# Interface mutations in a minibinder against extracellular matrix regulatory protein B

The target was extracellular matrix regulatory protein B from Bacillus subtilis, represented by this sequence: MYIHLGDDFVVSTRDIVGIFDFKANMSPIVEEFLKKQKHKVVPSVNGTPKSIVVTVQNIYYSPLSSSTLKKRAQFMFEIDS

The starting design was an 85-residue minibinder: SSAVIRAILDFLSENGIPTNGFGYSSEALKRFARLIRKNGLEEEFRRYAAEEAAKMSEPDRIRLETFVAAVDSEDNFYFLGFLNQ

Co-folded model of the target and the binder:
């Protein structure tokens, strides 16, 4: 099962680890995590992101809210099971 | 359960924090993160998690490292993928 993250990115729901809300002032621990994983970070293409989607392959910035993406991923997860 | 979930539960248990009756839902993971913060165990967990992650496959390492970051994110994080079994 796949969901759209906006900006023409599509990911498998099975690969999603977690979804952060995007904040202008994220904590140092979250910033350090993102820096450690920067080789996996897909650059934001348009506008200010609303969420950060961590997968086992890549980290995406998404223009969709974390609650929107959670609903998409959970509905698809429930349908498949 | 996954190695990641077991590592988190082992840490909480060794620190005297009961987790019986919590499932493995996204809400349970958020509650585990809150328990670590509430008990002031963030630094201890970060060190423990670094040692455990070093023993794990890359997907599980990413899962555990993401959870460490989520401990500091309060309620701004949704865990998925841990439940995909």
């Amino acid at each position: 099962m796949y969901i759209h993250l906006g900006d023409d990115f599509v990911v498998s729901t099975r690969d999603i680890v977690g979804i952060f809300d995007f904040k202008a002032n994220m904590s140092p621990i979250v910033e350090e995590f993102l820096k450690k994983q920067k080789h996996k970070v897909v650059p934001s293409v348009n506008g200010t992101p609303k969420s950060i989607v961590v997968t086992v392959q890549n980290i995406y910035y998404s223009p969709l809210s974390s609650s929107t993406l959670k609903k998409r991923a959970q509905f698809m997860f429930e349908i498949d099971s | 359960s996954s190695a990641v979930i077991r590592a988190i539960l082992d840490f909480l248990s060794e620190n005297g924090i009961p987790t019986n009756g919590f499932g493995y839902s996204s809400e349970a993971l958020k509650r585990f993160a809150r328990l670590i913060r509430k008990n002031g165990l963030e630094e201890e967990f970060r060190r423990y998690a670094a040692e455990e992650a070093a023993k794990m496959s890359e997907p599980d390492r990413i899962r555990l490292e993401t959870f460490v970051a989520a401990v500091d994110s309060e309620d701004n994080f949704y865990f998925l993928g841990f439940l995909n079994q």

The site combined nonpolar target residues, including Val17, Phe20, Phe33, Val54 and Val56, with accessible backbone from Ile16 to Asp21. The binder's fourth helix covered the nonpolar surface, while its short strand and flanking loops hydrogen-bonded to that backbone.

All structures and outcomes described here were predicted, and none was tested experimentally. Each candidate carried binder mutations made on the parent, the best design so far, and replaced it only if predicted to bind better.

## p.Val68Leu and p.Phe77Tyr

With p.Val68Leu and p.Phe77Tyr, binding was predicted to be poorer, and the parent was kept. In the binder's strand, Phe77 had lain against target Gly18, Ile19 and Phe20, whereas Tyr77 met only Phe20. Leu68, in the fourth helix, lost valine's marginal contact with target Ile29. The added hydroxyl may have suited this nonpolar surface poorly, although neither mutation was tested alone.

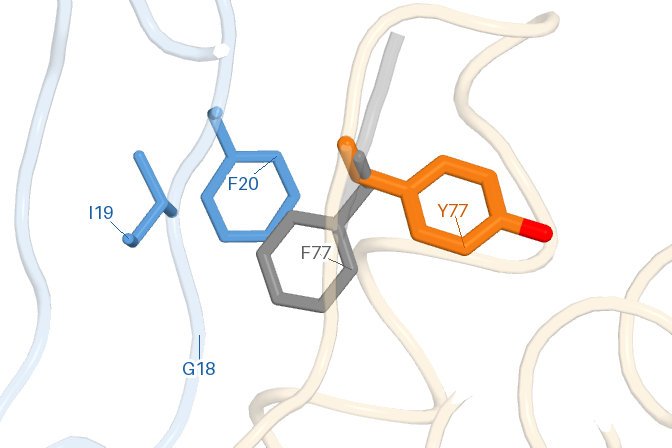
Close-up of p.Phe77Tyr, with the old side chain gray, the new one orange, and target Gly18, Ile19 and Phe20 blue. Only one of the repeated predictions is pictured each time, with dashes for its possible hydrogen bonds; the description keeps to bonds found in a majority of the models.

## p.Tyr78Glu and p.Leu80Pro

The p.Tyr78Glu and p.Leu80Pro candidate was expected to bind about as well as the parent and was not adopted. Binder Glu78 preserved the strand's backbone hydrogen bond to target Ile19 and added a salt bridge to target Lys70. In the following loop, Pro80, which has no amide hydrogen, lost the backbone bond to target Val17. Gain and loss may have cancelled.

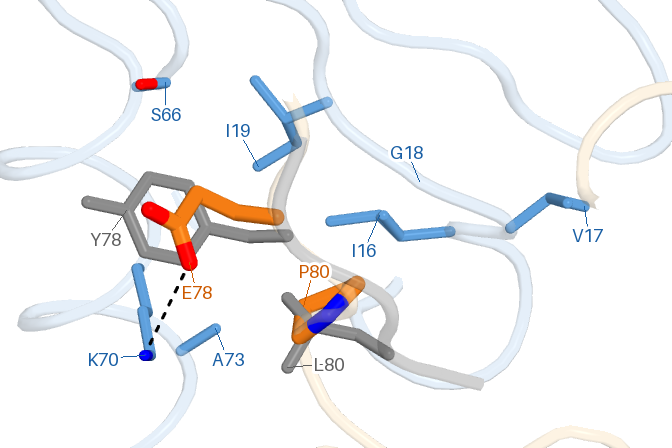
The p.Leu80Pro and p.Tyr78Glu mutations beside target Ile16, Val17, Ile19, Ser66 and Lys70.

## p.Ile62Leu, p.Ser73Ala and p.Leu80Ile

In the candidate combining p.Ile62Leu, p.Ser73Ala and p.Leu80Ile, the modelled interaction was strengthened, making it the new parent. Binder Ile80 kept leucine's contacts and also reached target Ile19, Lys70 and Ala73. On the fourth helix, Leu62 exchanged target Lys40 for Phe33 and Val54, while binder Ala73 met target Phe20 as serine had. Fuller hydrophobic packing plausibly explained the joint gain.

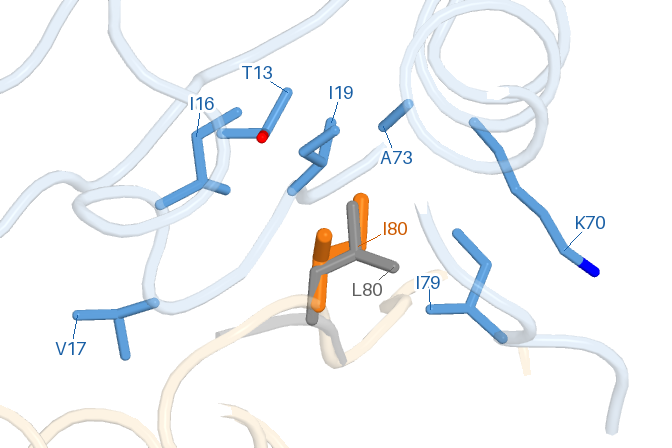
The p.Leu80Ile mutation among target Ile16, Val17, Ile19, Lys70 and Ala73.

## p.Glu27His, p.Arg46Leu and p.Leu62Met

The predicted effect of p.Glu27His, p.Arg46Leu and p.Leu62Met was a reduction in binding, and all were discarded. Binder Met62 spread to target Gln37, Lys40 and Ile59 but left Val54. In the third helix, Leu46 lost arginine's contact with target Ile29, while binder position 27 remained outside the interface. Either lost contact might have outweighed methionine's longer reach.

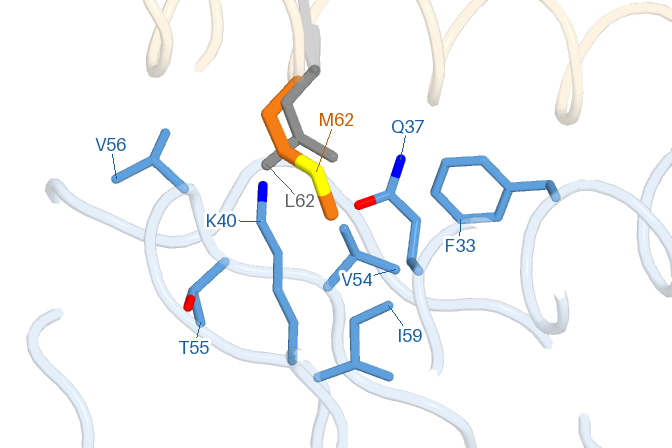
The p.Leu62Met mutation with target Phe33, Gln37, Lys40, Val54, Val56 and Ile59.

## p.Glu27Gln and p.Leu62Phe

With p.Glu27Gln and p.Leu62Phe, binding was expected to be poorer, so the parent stood. Binder Gln27 had no stable target contact. Binder Phe62 kept leucine's partners and added target Val17, Gln37 and Lys40, but nearby binder Glu65 lost its contact with target Phe33 and its hydrogen bond to Gln37. The larger ring may have gained its contacts at its neighbours' expense.

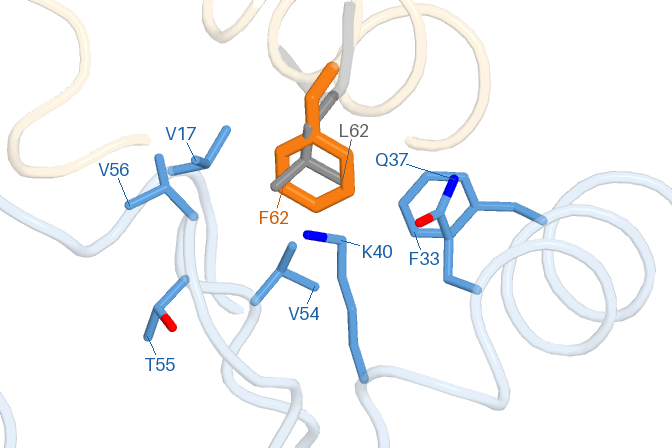
The p.Leu62Phe mutation with target Val17, Phe33, Gln37, Lys40, Val54 and Val56.

## p.Phe32Asp and p.Gly81Asn

The p.Phe32Asp and p.Gly81Asn candidate was predicted to bind more tightly and became the parent. Binder Gly81 had only grazed the target; Asn81 rested against target Arg14 and hydrogen-bonded to its backbone, alongside a backbone bond to Ile16. The amide side chain probably helped anchor the loop, although a contribution from binder Asp32, away from the interface in the second helix, could not be excluded.

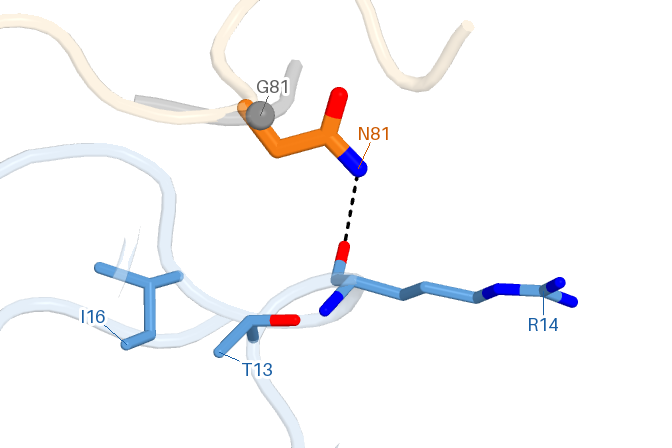
The p.Gly81Asn mutation beside target Thr13, Arg14 and Ile16.

## p.Arg46Phe, p.Asp72Leu and p.Tyr78Ser

In the candidate carrying p.Arg46Phe, p.Asp72Leu and p.Tyr78Ser, the computed interaction was greatly weakened, and the parent was retained. Binder Ser78 hydrogen-bonded to target Ser66 but gave up tyrosine's packing and the backbone bond to Ile19. Binder Phe46 and Leu72 still touched target Ile29, yet leucine could not replace aspartate's hydrogen bond to Ser27. The binder shifted on the target, perhaps because these anchors were gone.

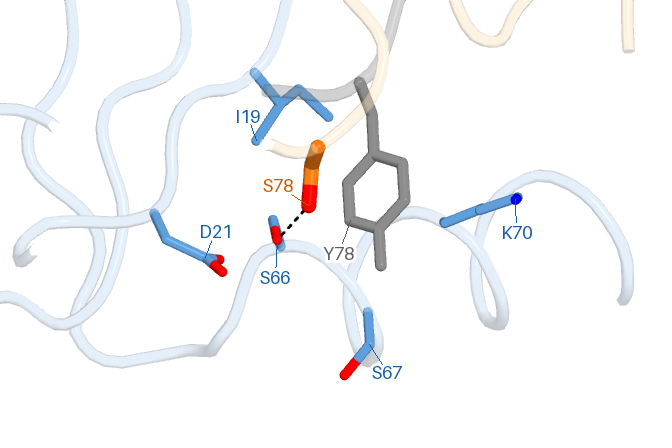
The p.Tyr78Ser mutation with target Ile19, Asp21, Ser66, Ser67 and Lys70.

## p.Ile5Met and p.Tyr48Phe

The predicted effect of p.Ile5Met and p.Tyr48Phe on binding was essentially neutral, and the parent was unchanged. These conservative replacements, in the binder's first and third helices, involved positions with no persistent target contact before or after.

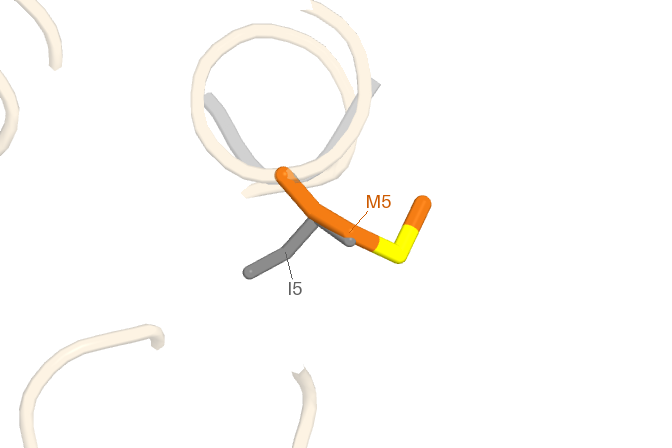
The p.Ile5Met mutation, with no target residue near enough to draw.

## p.Ala69Glu and p.Asn84Val

With p.Ala69Glu and p.Asn84Val, binding was predicted to be far poorer, and both were rejected. Binder Ala69, in the fourth helix, had faced target Phe20 and Phe33. Glutamate also reached target Val30, but placing a carboxylate among these nonpolar groups probably carried a heavy desolvation cost. Near the binder's C-terminus, Val84 lost only a glancing contact with target Arg14.

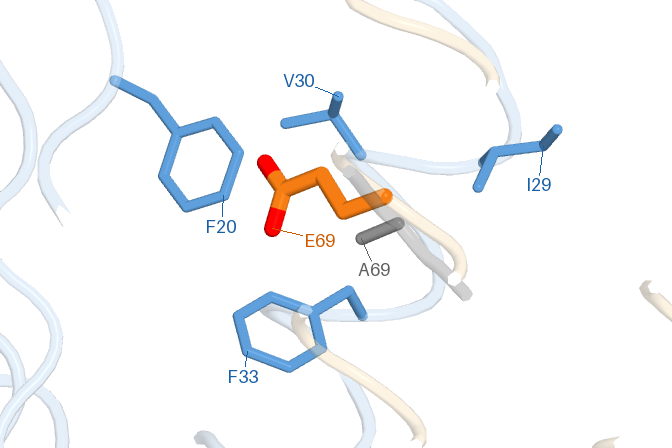
The p.Ala69Glu mutation among target Phe20, Ile29, Val30 and Phe33.

## p.Ala73Pro and p.Tyr78Phe

The p.Ala73Pro and p.Tyr78Phe candidate was expected to bind much less tightly and was set aside. Binder Pro73 lost contact with target Phe20, and binder Phe78 moved from target Ser66, Ser67 and Lys70 to Phe20 and Val30. Backbone bonds to target Ile19 and Asp21 disappeared. Proline may have distorted the helix end and displaced the strand, though the missing hydroxyl could also have mattered.

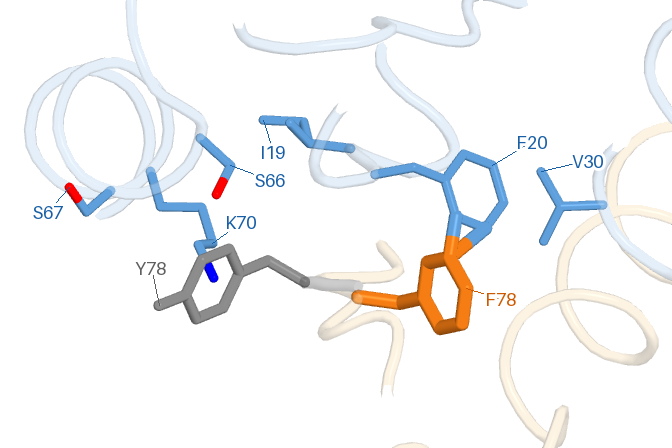
The p.Tyr78Phe mutation with target Ile19, Phe20, Val30, Ser66, Ser67 and Lys70.

## p.Thr66Val and p.Asn84Asp

In the p.Thr66Val and p.Asn84Asp candidate, the modelled interaction was roughly preserved, and the parent remained. Binder Val66 matched threonine's shape and its contacts with target Val17 and Phe33, suggesting that the hydroxyl was dispensable. Binder Asp84, like asparagine, merely brushed target Arg14.

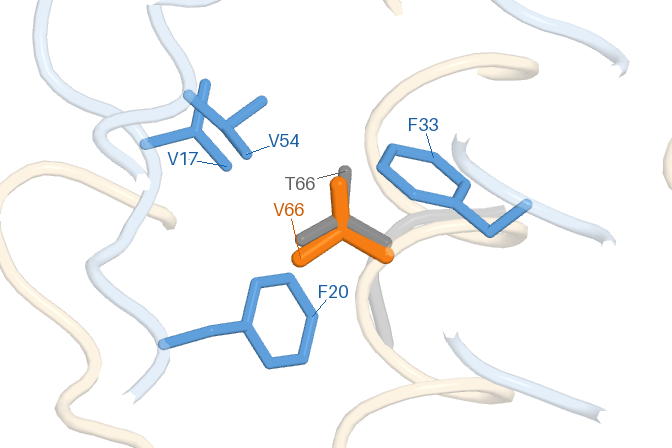
The p.Thr66Val mutation beside target Val17, Phe20, Phe33 and Val54.

## p.Thr66Ile and p.Ile80Asn

The computed effect of p.Thr66Ile and p.Ile80Asn was a large reduction in binding, and neither was kept. Binder Asn80 hydrogen-bonded to the backbone of target Thr13 and Ile16, but lost the bond to Val17 and the packing against Gly18, Ile19, Lys70 and Ala73. Binder Ile66 gained target Val54, while binder Leu62 lost target Gln37 and Val56. The new polar bonds apparently could not replace a hydrophobic anchor.

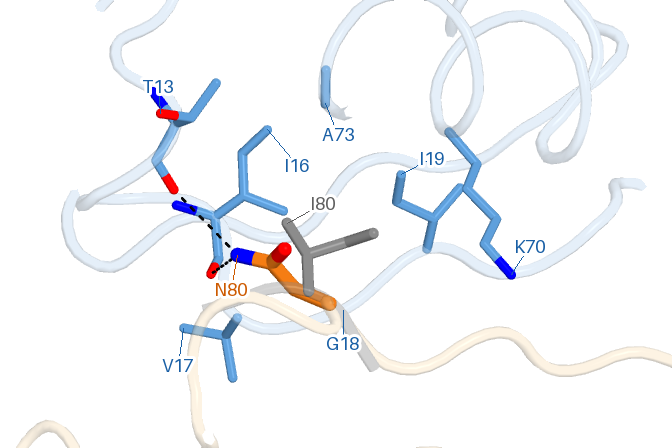
The p.Ile80Asn mutation among target Thr13, Ile16, Val17, Ile19, Lys70 and Ala73.

## p.Ser26Asn and p.Tyr48Phe

With p.Ser26Asn and p.Tyr48Phe, binding was predicted to be slightly better, and this candidate became the parent. Neither position, in the second and third helices, engaged the target, so direct contacts did not explain the gain. Elsewhere, binder Arg46, Glu58 and Glu65 formed salt bridges with target Glu32, Lys40 and Lys36, respectively.

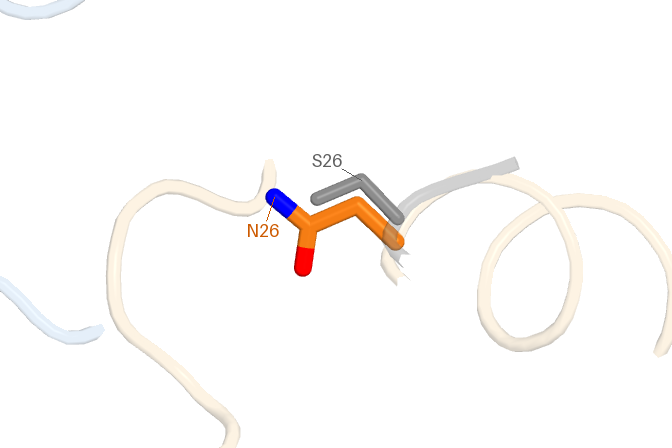
The p.Ser26Asn mutation, with no target residue close enough to show.

## p.Leu62Phe, p.Asp72Pro and p.Asn76Ala

The p.Leu62Phe, p.Asp72Pro and p.Asn76Ala candidate was expected to bind about as well as the parent, which it did not replace. Binder Phe62 retained leucine's partners except target Val56, and binder Pro72 traded a hydrogen bond to target Ser27 for packing. In the loop, binder Ala76 lost target Lys23 but kept the backbone bond to Asp21. The surviving contacts apparently sufficed.

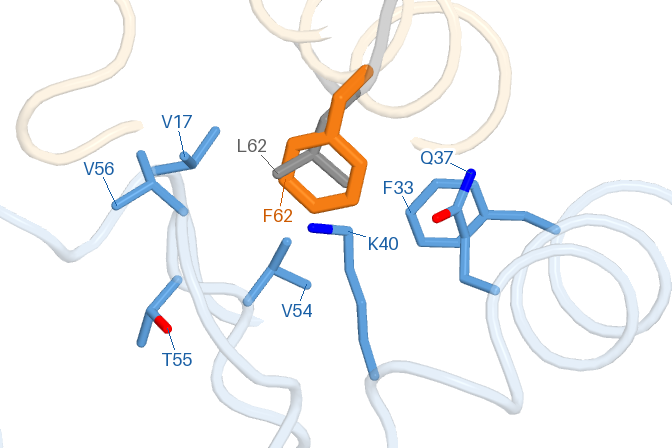
The p.Leu62Phe mutation beside target Phe33, Gln37, Lys40, Val54 and Val56.

## The accumulated mutations

The best design carried p.Ser26Asn, p.Phe32Asp, p.Tyr48Phe, p.Ile62Leu, p.Ser73Ala, p.Leu80Ile and p.Gly81Asn. It had a confidently modelled interface and was predicted to bind far better than the starting design.

Its sequence was: SSAVIRAILDFLSENGIPTNGFGYSNEALKRDARLIRKNGLEEEFRRFAAEEAAKMSEPDRLRLETFVAAVDAEDNFYFINFLNQ

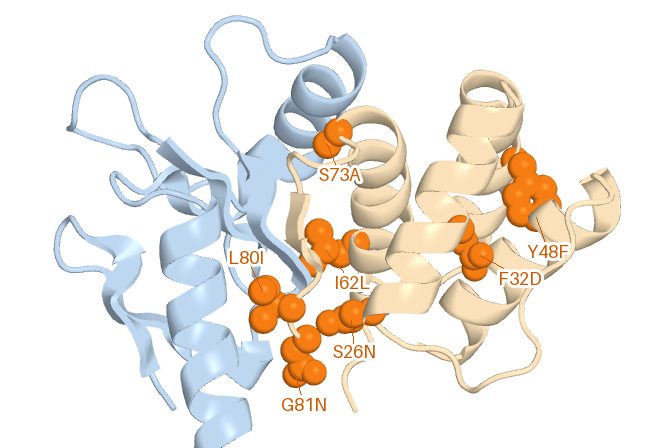
The final complex, with the target pale blue, the binder pale orange, and side chains differing from the start as orange spheres.

The predictions favored a helix presenting compact, uncharged side chains to the surface around target Phe20 and Phe33: leucine at binder position 62, threonine or valine at 66, and alanine at 69 and 73. Binder Arg46, Glu58 and Glu65 supplied complementary charges alongside. They also favored backbone pairing along target Ile16 to Asp21, supported in the binder by phenylalanine at 77, tyrosine or possibly glutamate at 78, hydrophobic isoleucine at 80 and hydrogen-bonding asparagine at 81.

Because mutations were always combined, these individual preferences remained inferences. Larger side chains at binder position 62 brought no evident benefit. The changes most worth avoiding were those accompanying the largest predicted losses: a charge at 69, proline at 73, a polar residue at 80, and disruption of the strand's pairing with target Ile19.